# Editing a minibinder against Yersinia alpha-related fimbriae minor subunit 1

The target is alpha-related fimbriae minor subunit 1 from Yersinia.

Target sequence: MKKILFSTLVLATLISSTNVHAASSQSKDIQIEVEAETRITLTKANGAPLNEINLMPEHGGMGYKNEKKKYSHTENITIKAIGAGKVRVYLSEEFSLTNKNGVKFHQPKIMLDYDRIHIPTSAYPSSEYTLNNGENTLELVINAFKPRNAVVGDIYSGIANLVVEEVI

Starting binder: SEEQEELLKKLRKMLTAAEDDKNAEVAYLNSYLDNPKAGLTPAERAELEEELRDAYANYEVEKREIEAAIREAAQ

The two are predicted to dock like this:
């Protein structure tokens, strides 16, 4: 009798964990769109295409609970540009994470090797990166803060429109 | 040396990034703490105020560590 109840509780716990995980597995999906000059590539550190990123709650981060505030993704990426000594990286369009109702994550930020990637202006030009033998591996960080009224199961998505150009 | 100068440049960027991260979290927390329409219970307010204190304290620890690395690299 008690063994059967424990087995049922374990299954219910797994189902509850799966249901919570499935409900929270609605990801904060970021599509990466890279526009680069010929012979310039931007990939994951292992050479795989960098085209989709999911933000996860920051573990051990600041806040009451992990899922309540900062969501982030950190990954090394590689820029290759044969014959280039330096590149610039910038956003061509504003980056936001938005659900179907127009609700946004707060303060979205893209950083590459501790420089914020942004839409450049004359007062705030694009970030530049030196290449060693036509290559550099840099740390990509994307983060944003979950709005307090975020509904479990909502899908938040955005497009990071990255441009990579050679600096002469 | 050129390698020393690149390390110092990176460390100073890390310091700026740490301050920016702290400022972003502080702004996020204050968006609730400073909003009379947020409807915070006393317990919720106390929790957010603790998070605010933690944001500053964690930044000060990180700042000190980066500044120590800068001093080490500058020798």

All structures and effects on binding here are computed predictions, not measurements.

## Helices 1 and 2 along the target's strands and loops

The first mutant tries K13A, E25L and A27L; predicted binding to the target drops. In the starting binder, helix 1 uses K13 for a salt bridge to target D115 and E25 to pack on target F145, while A27 only grazes target Q107. The mutant has no reliable pose. Losing the lysine's charge could contribute, but the edits can't be separated.

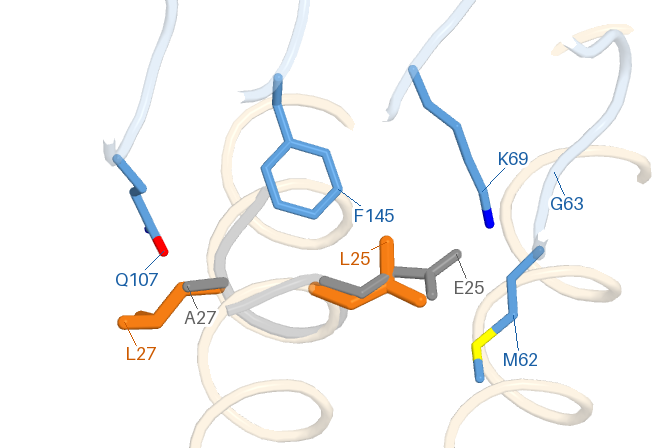
E25L and A27L overlaid on the baseline pose near target K69, Q107 and F145, with old side chains gray, new ones orange and target residues blue. Here and below, any dashes link polar atoms that lie close in one sampled model; the text goes by what most predictions agree on, which may be fewer bonds.

The binder with E6R, E44D and E51D is predicted to outbind the baseline by far. R6, like E6, has no steady contact. On helix 2, D44 keeps the salt bridge to target R148, and D51 forms one with target K69, which E51 hardly reached. The pose shifts: binder K10 pairs with target E139 and binder D21 packs on target F145, while binder E25 and Y28 lose some packing. Shorter acids may suit this arrangement, though no edit is tested alone. This mutant becomes the baseline.

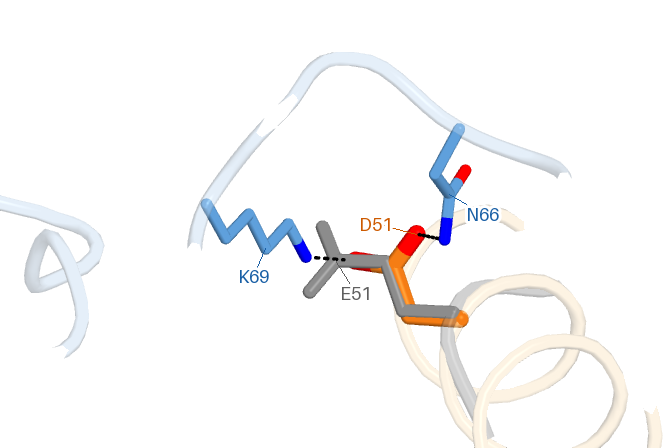
E51D beside target N66 and K69, with the old binder overlaid on the new pose.

The complex with K10N, D21E and Y32F is likely far looser than the baseline's. In the baseline, K10 pairs with target E139, D21 with target K70 and K109, and Y32 lies against target R148. No dependable pose remains, so the lost charge, longer acid and missing hydroxyl are all suspects.

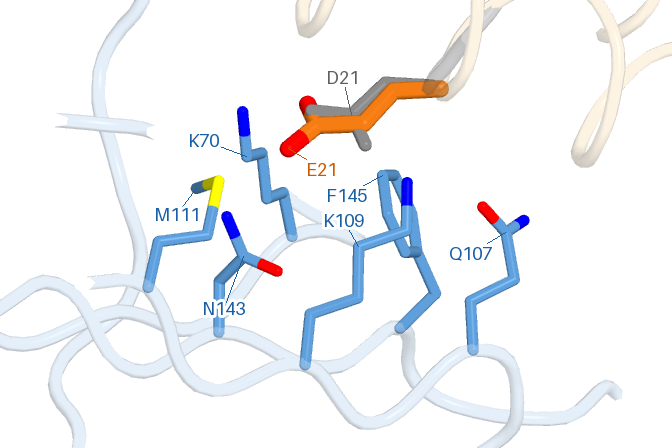
D21E overlaid on the baseline pose near target K70, K109 and F145.

Per the model, D51A, D54Y and V61W probably impair recognition of the target severely. Alanine can't keep D51's salt bridge to target K69. Position 54 moves from target K65 to Y64, and W61 packs on target G61 where valine skimmed target M62. The pose shifts, and binder N58 leaves target Y64. The new aromatic packing apparently doesn't cover these losses.

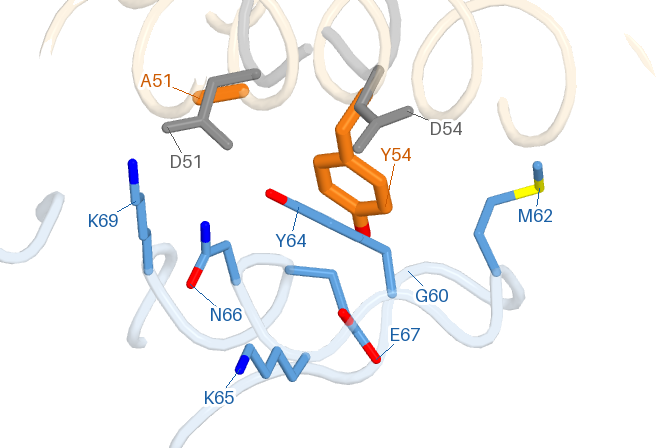
D54Y and D51A near target Y64, K65 and K69.

Next come M14W, A24L and E65W, and the binder's predicted hold is much looser. Baseline M14 packs on target Y114 and A24 on target Q107, while binder E65 has no steady partner. The mutant can't be placed confidently; crowding at 14 or 24 is one possible cause.

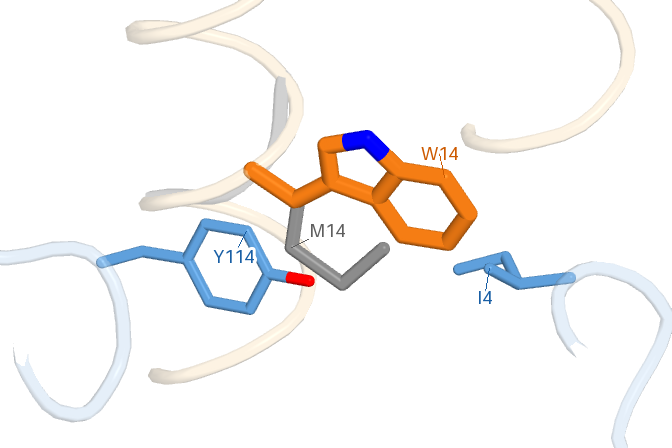
M14W overlaid on the baseline pose near target I4 and Y114.

## Around target R148 and Q107

With K10F, Y28F and D44H, binding falls sharply, per the model. The edits remove the charges that pair K10 with target E139 and D44 with target R148. They also remove Y28's hydroxyl, the likely source of its hydrogen bond to the target's R148 backbone. No credible pose emerges to show which matters most.

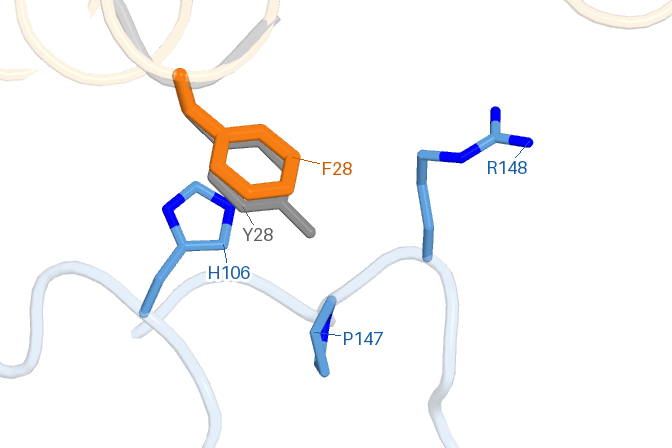
Y28F overlaid on the baseline pose near target H106, P147 and R148.

The binder with D44L and D51P is expected to underperform the baseline badly. The aspartates formed helix 2's salt bridges to target R148 and K69, which neither replacement can make. Proline also tends to break helices, so the lack of a settled pose could reflect charge, fold or both.

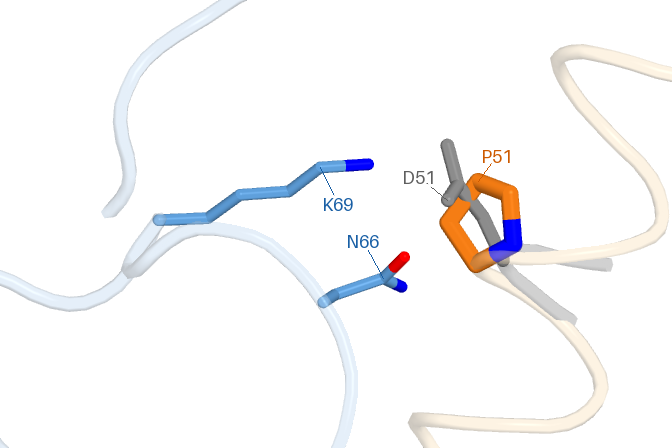
D51P overlaid on the baseline pose near target N66 and K69.

The complex bearing L7V and A24G is likely much tighter than the baseline's. Neither leucine nor valine at 7 touches the target steadily. A24 packed on target Q107, whereas G24 just brushes it. Removing the methyl may let helix 1 sit more comfortably, but the contacts don't explain the gain, and V7 may share the credit. This is the new baseline.

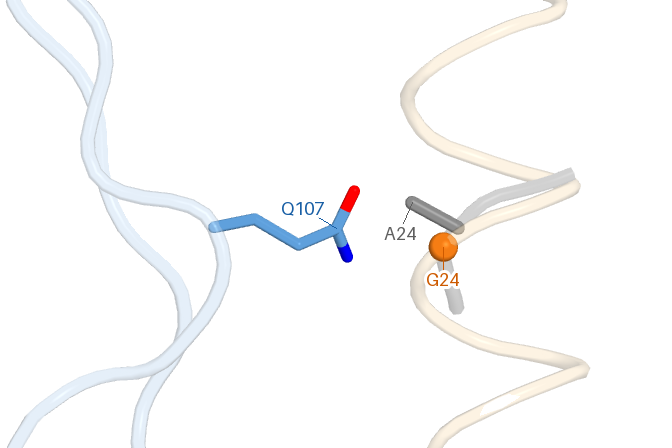
A24G beside target Q107.

According to the model, G24V, Y32H and L48P probably do heavy damage to recognition. V24 restores packing on target Q107, and H32 still lies against target R148. P48, however, nearly loses leucine's contact with that arginine, and binder D44's salt bridge to it disappears. Proline may distort helix 2, and valine may be too bulky at 24.

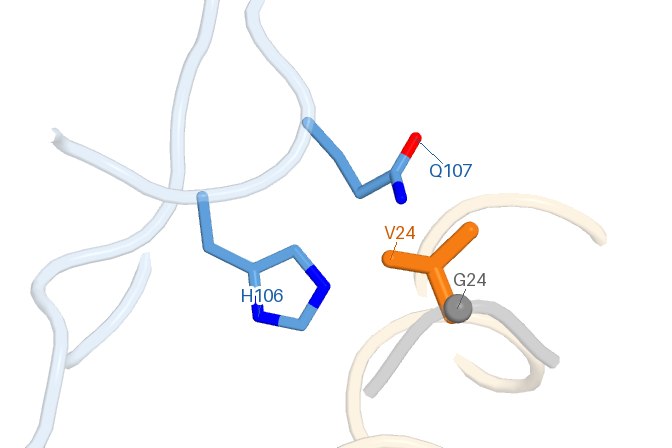
G24V near target H106 and Q107.

The edits M14F, Y32F and N58D leave the modelled hold far looser. The phenylalanines keep their predecessors' packing on target Y114 and R148, but binder D58 loses the asparagine's contact with target Y64. Binder A17 and D54 also come off target M111 and K65. The new acid might be repelled by the target's own E58.

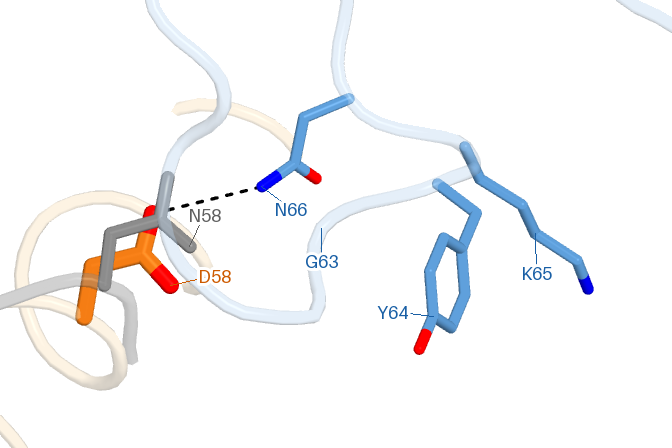
N58D near target G63, Y64 and K65.

## Target F145, H106 and the Y64 loop

This mutant tries D21K, E25A and D44E; computed binding drops steeply. D21K puts a positive charge where an acid paired with target K70 and K109. E25A removes the side chain that hydrogen-bonded to target H106 and packed on F145. No trustworthy pose is found. Since E44 reached target R148 in the starting design, the charge reversal looks the likelier culprit.

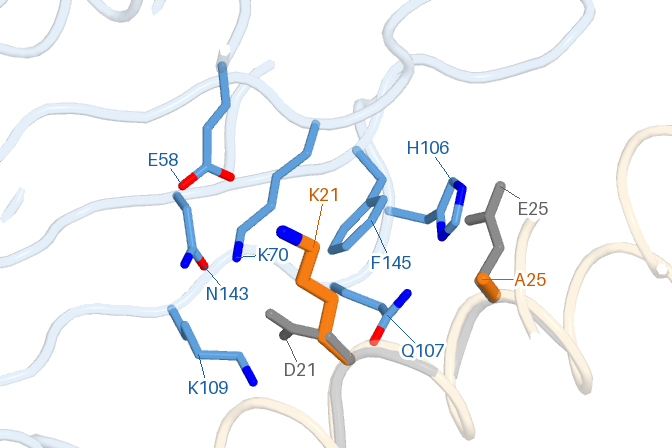
D21K and E25A overlaid on the baseline pose near target K70, H106, K109 and F145.

The binder with E25F and Y32E is predicted to fall short of the baseline. F25 packs on target K69 and F145 and makes a backbone hydrogen bond with target Q107, but loses the bond to H106. E32 scarcely contacts target R148, where tyrosine packed. An opposite charge at 32 seems no substitute for a ring against that arginine.

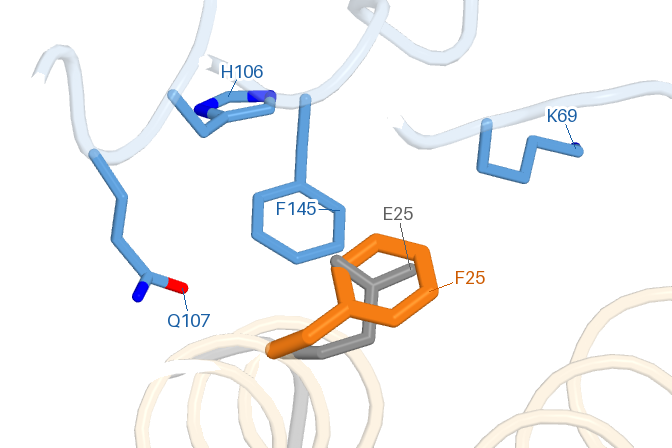
E25F near target K69, H106, Q107 and F145.

With Y28I and N58Y, the complex is likely far looser. I28 still touches target H106 but gives up tyrosine's packing and hydrogen bond at target R148, and binder Y32 loses that arginine too. Binder Y58 trades packing on target Y64 for a hydrogen bond to target E58. The loss around the arginine plausibly outweighs that new bond.

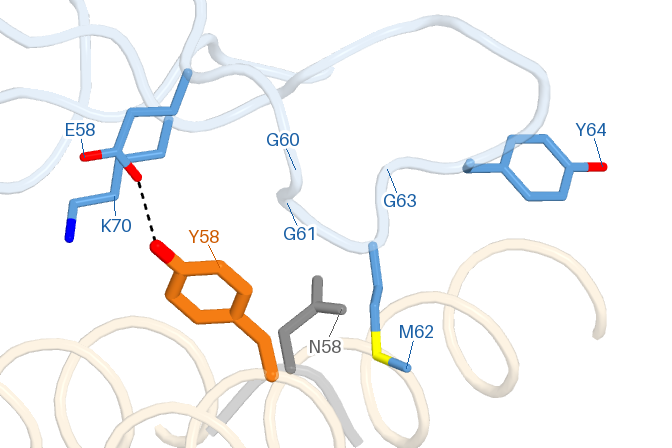
N58Y near target E58, Y64 and K70.

Per the model, T16K, E25D and N30R probably impair recognition. Positions 16 and 30 have no steady contact before or after. D25 keeps target F145 but leaves H106 for Y64 and a salt bridge with K70. The pose shifts, costing binder K10 its pairing with target E139 and binder A17 its packing on target M111. New salt bridges, including binder K13 to target D113, don't appear to compensate.

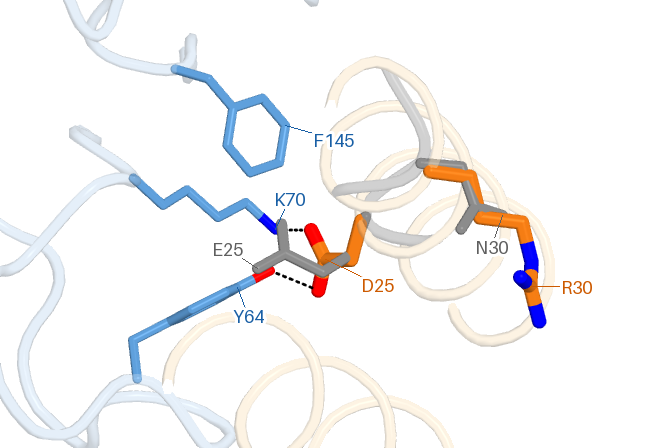
E25D and N30R with target Y64, K70 and F145, the old binder overlaid on the new pose.

For A17V, E25Q and Y28W, the predicted hold is looser. V17 stays on target M111, and Q25 stays on target F145 while switching its hydrogen bonding from H106 to Q107. W28 packs on target H106 and R148 as tyrosine did, but bonds to H106 instead of the R148 backbone. Binder Y32 also leaves the arginine, suggesting that tyrosine at 28 fits this loop better.

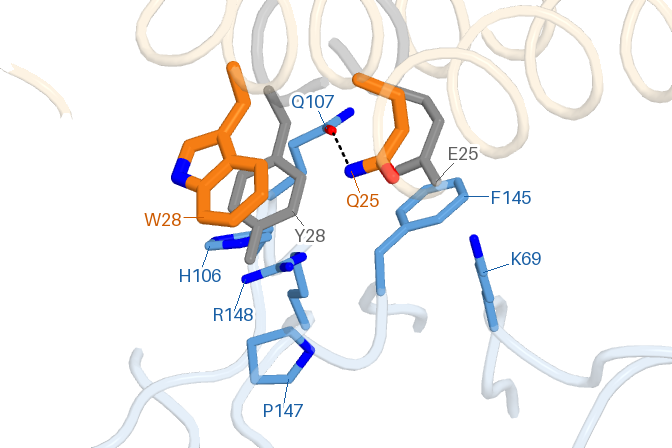
E25Q and Y28W near target H106, Q107, F145 and R148.

With L48N and D54R, binding goes down, per the model. N48 hydrogen-bonds to target R148 where leucine packed against it. R54 leaves target K65 and only skims G63, and binder N58 loses target Y64. Arginine may be unwelcome beside the lysine-rich loop, or the leucine's nonpolar surface may be missed.

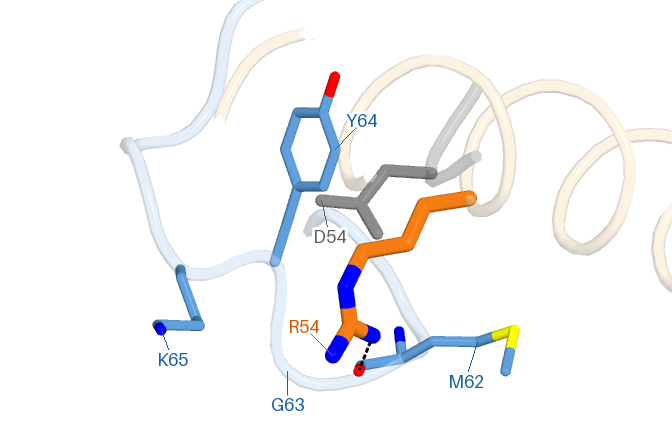
D54R near target G63, Y64 and K65.

The binder with D21L, L48F and E62D is expected to trail the baseline by a wide margin. L21 packs on target K70 and F145 but can't form salt bridges with K70 and K109. F48 stays on target R148, and D62 keeps target Y64 while shedding a close approach to the like-charged target E58. Binder Y28 loses its hydrogen bond to the target backbone. The missing charge at 21 is the most plausible cause.

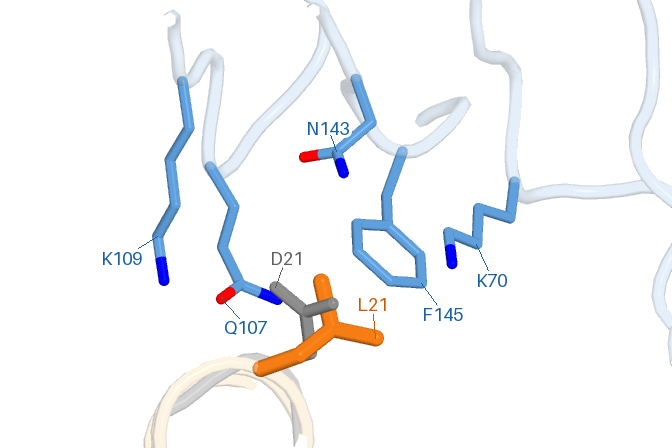
D21L near target K70, K109 and F145.

The complex with D20E, D54E and N58K is likely looser than the baseline's. Position 20 remains marginal, and E54 moves from target K65 to Y64. Binder K58 swaps packing on target Y64 for a salt bridge to target E58, but also comes close to target K70, whose like charge may offset the gain.

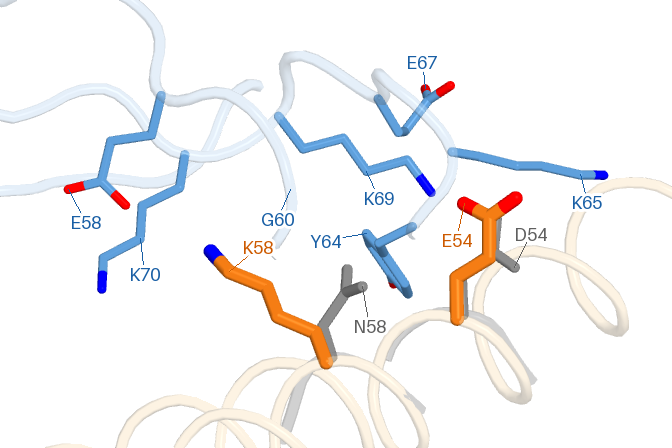
D54E and N58K near target E58, Y64, K65 and K70.

## The whole interface

The best design carries E6R, L7V, A24G, E44D and E51D. It has a confidently modelled interface and is predicted to bind far better than the start.

Final binder: SEEQERVLKKLRKMLTAAEDDKNGEVAYLNSYLDNPKAGLTPADRAELEEDLRDAYANYEVEKREIEAAIREAAQ

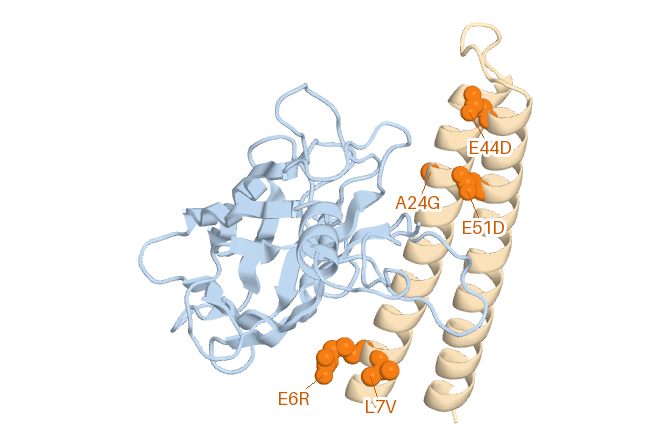
The final complex, with the target pale blue, the binder pale orange and side chains that differ from the start as orange spheres.

Every mutant combines edits, so single-position preferences are inferences. On helix 1, the predictions favor lysines at 10 and 13 facing target D113, D115 and E139, with M14 on target Y114 and a small A17 on target M111. They favor aspartate at 21 for target K70 and K109, glycine at 24 beside target Q107, and glutamate at 25 for target H106 and F145.

Target R148 appears to want both packing and charge: tyrosines at 28 and 32, leucine at 48 and aspartate at 44. Further along helix 2, the predictions favor D51 for target K69, D54 against target K65, and N58 and E62 on target Y64.

They argue against removing the charges at 10, 21, 44 and 51, adding bulk at 24, putting proline in helix 2, or trading the packing at target R148 and Y64 for new polar contacts.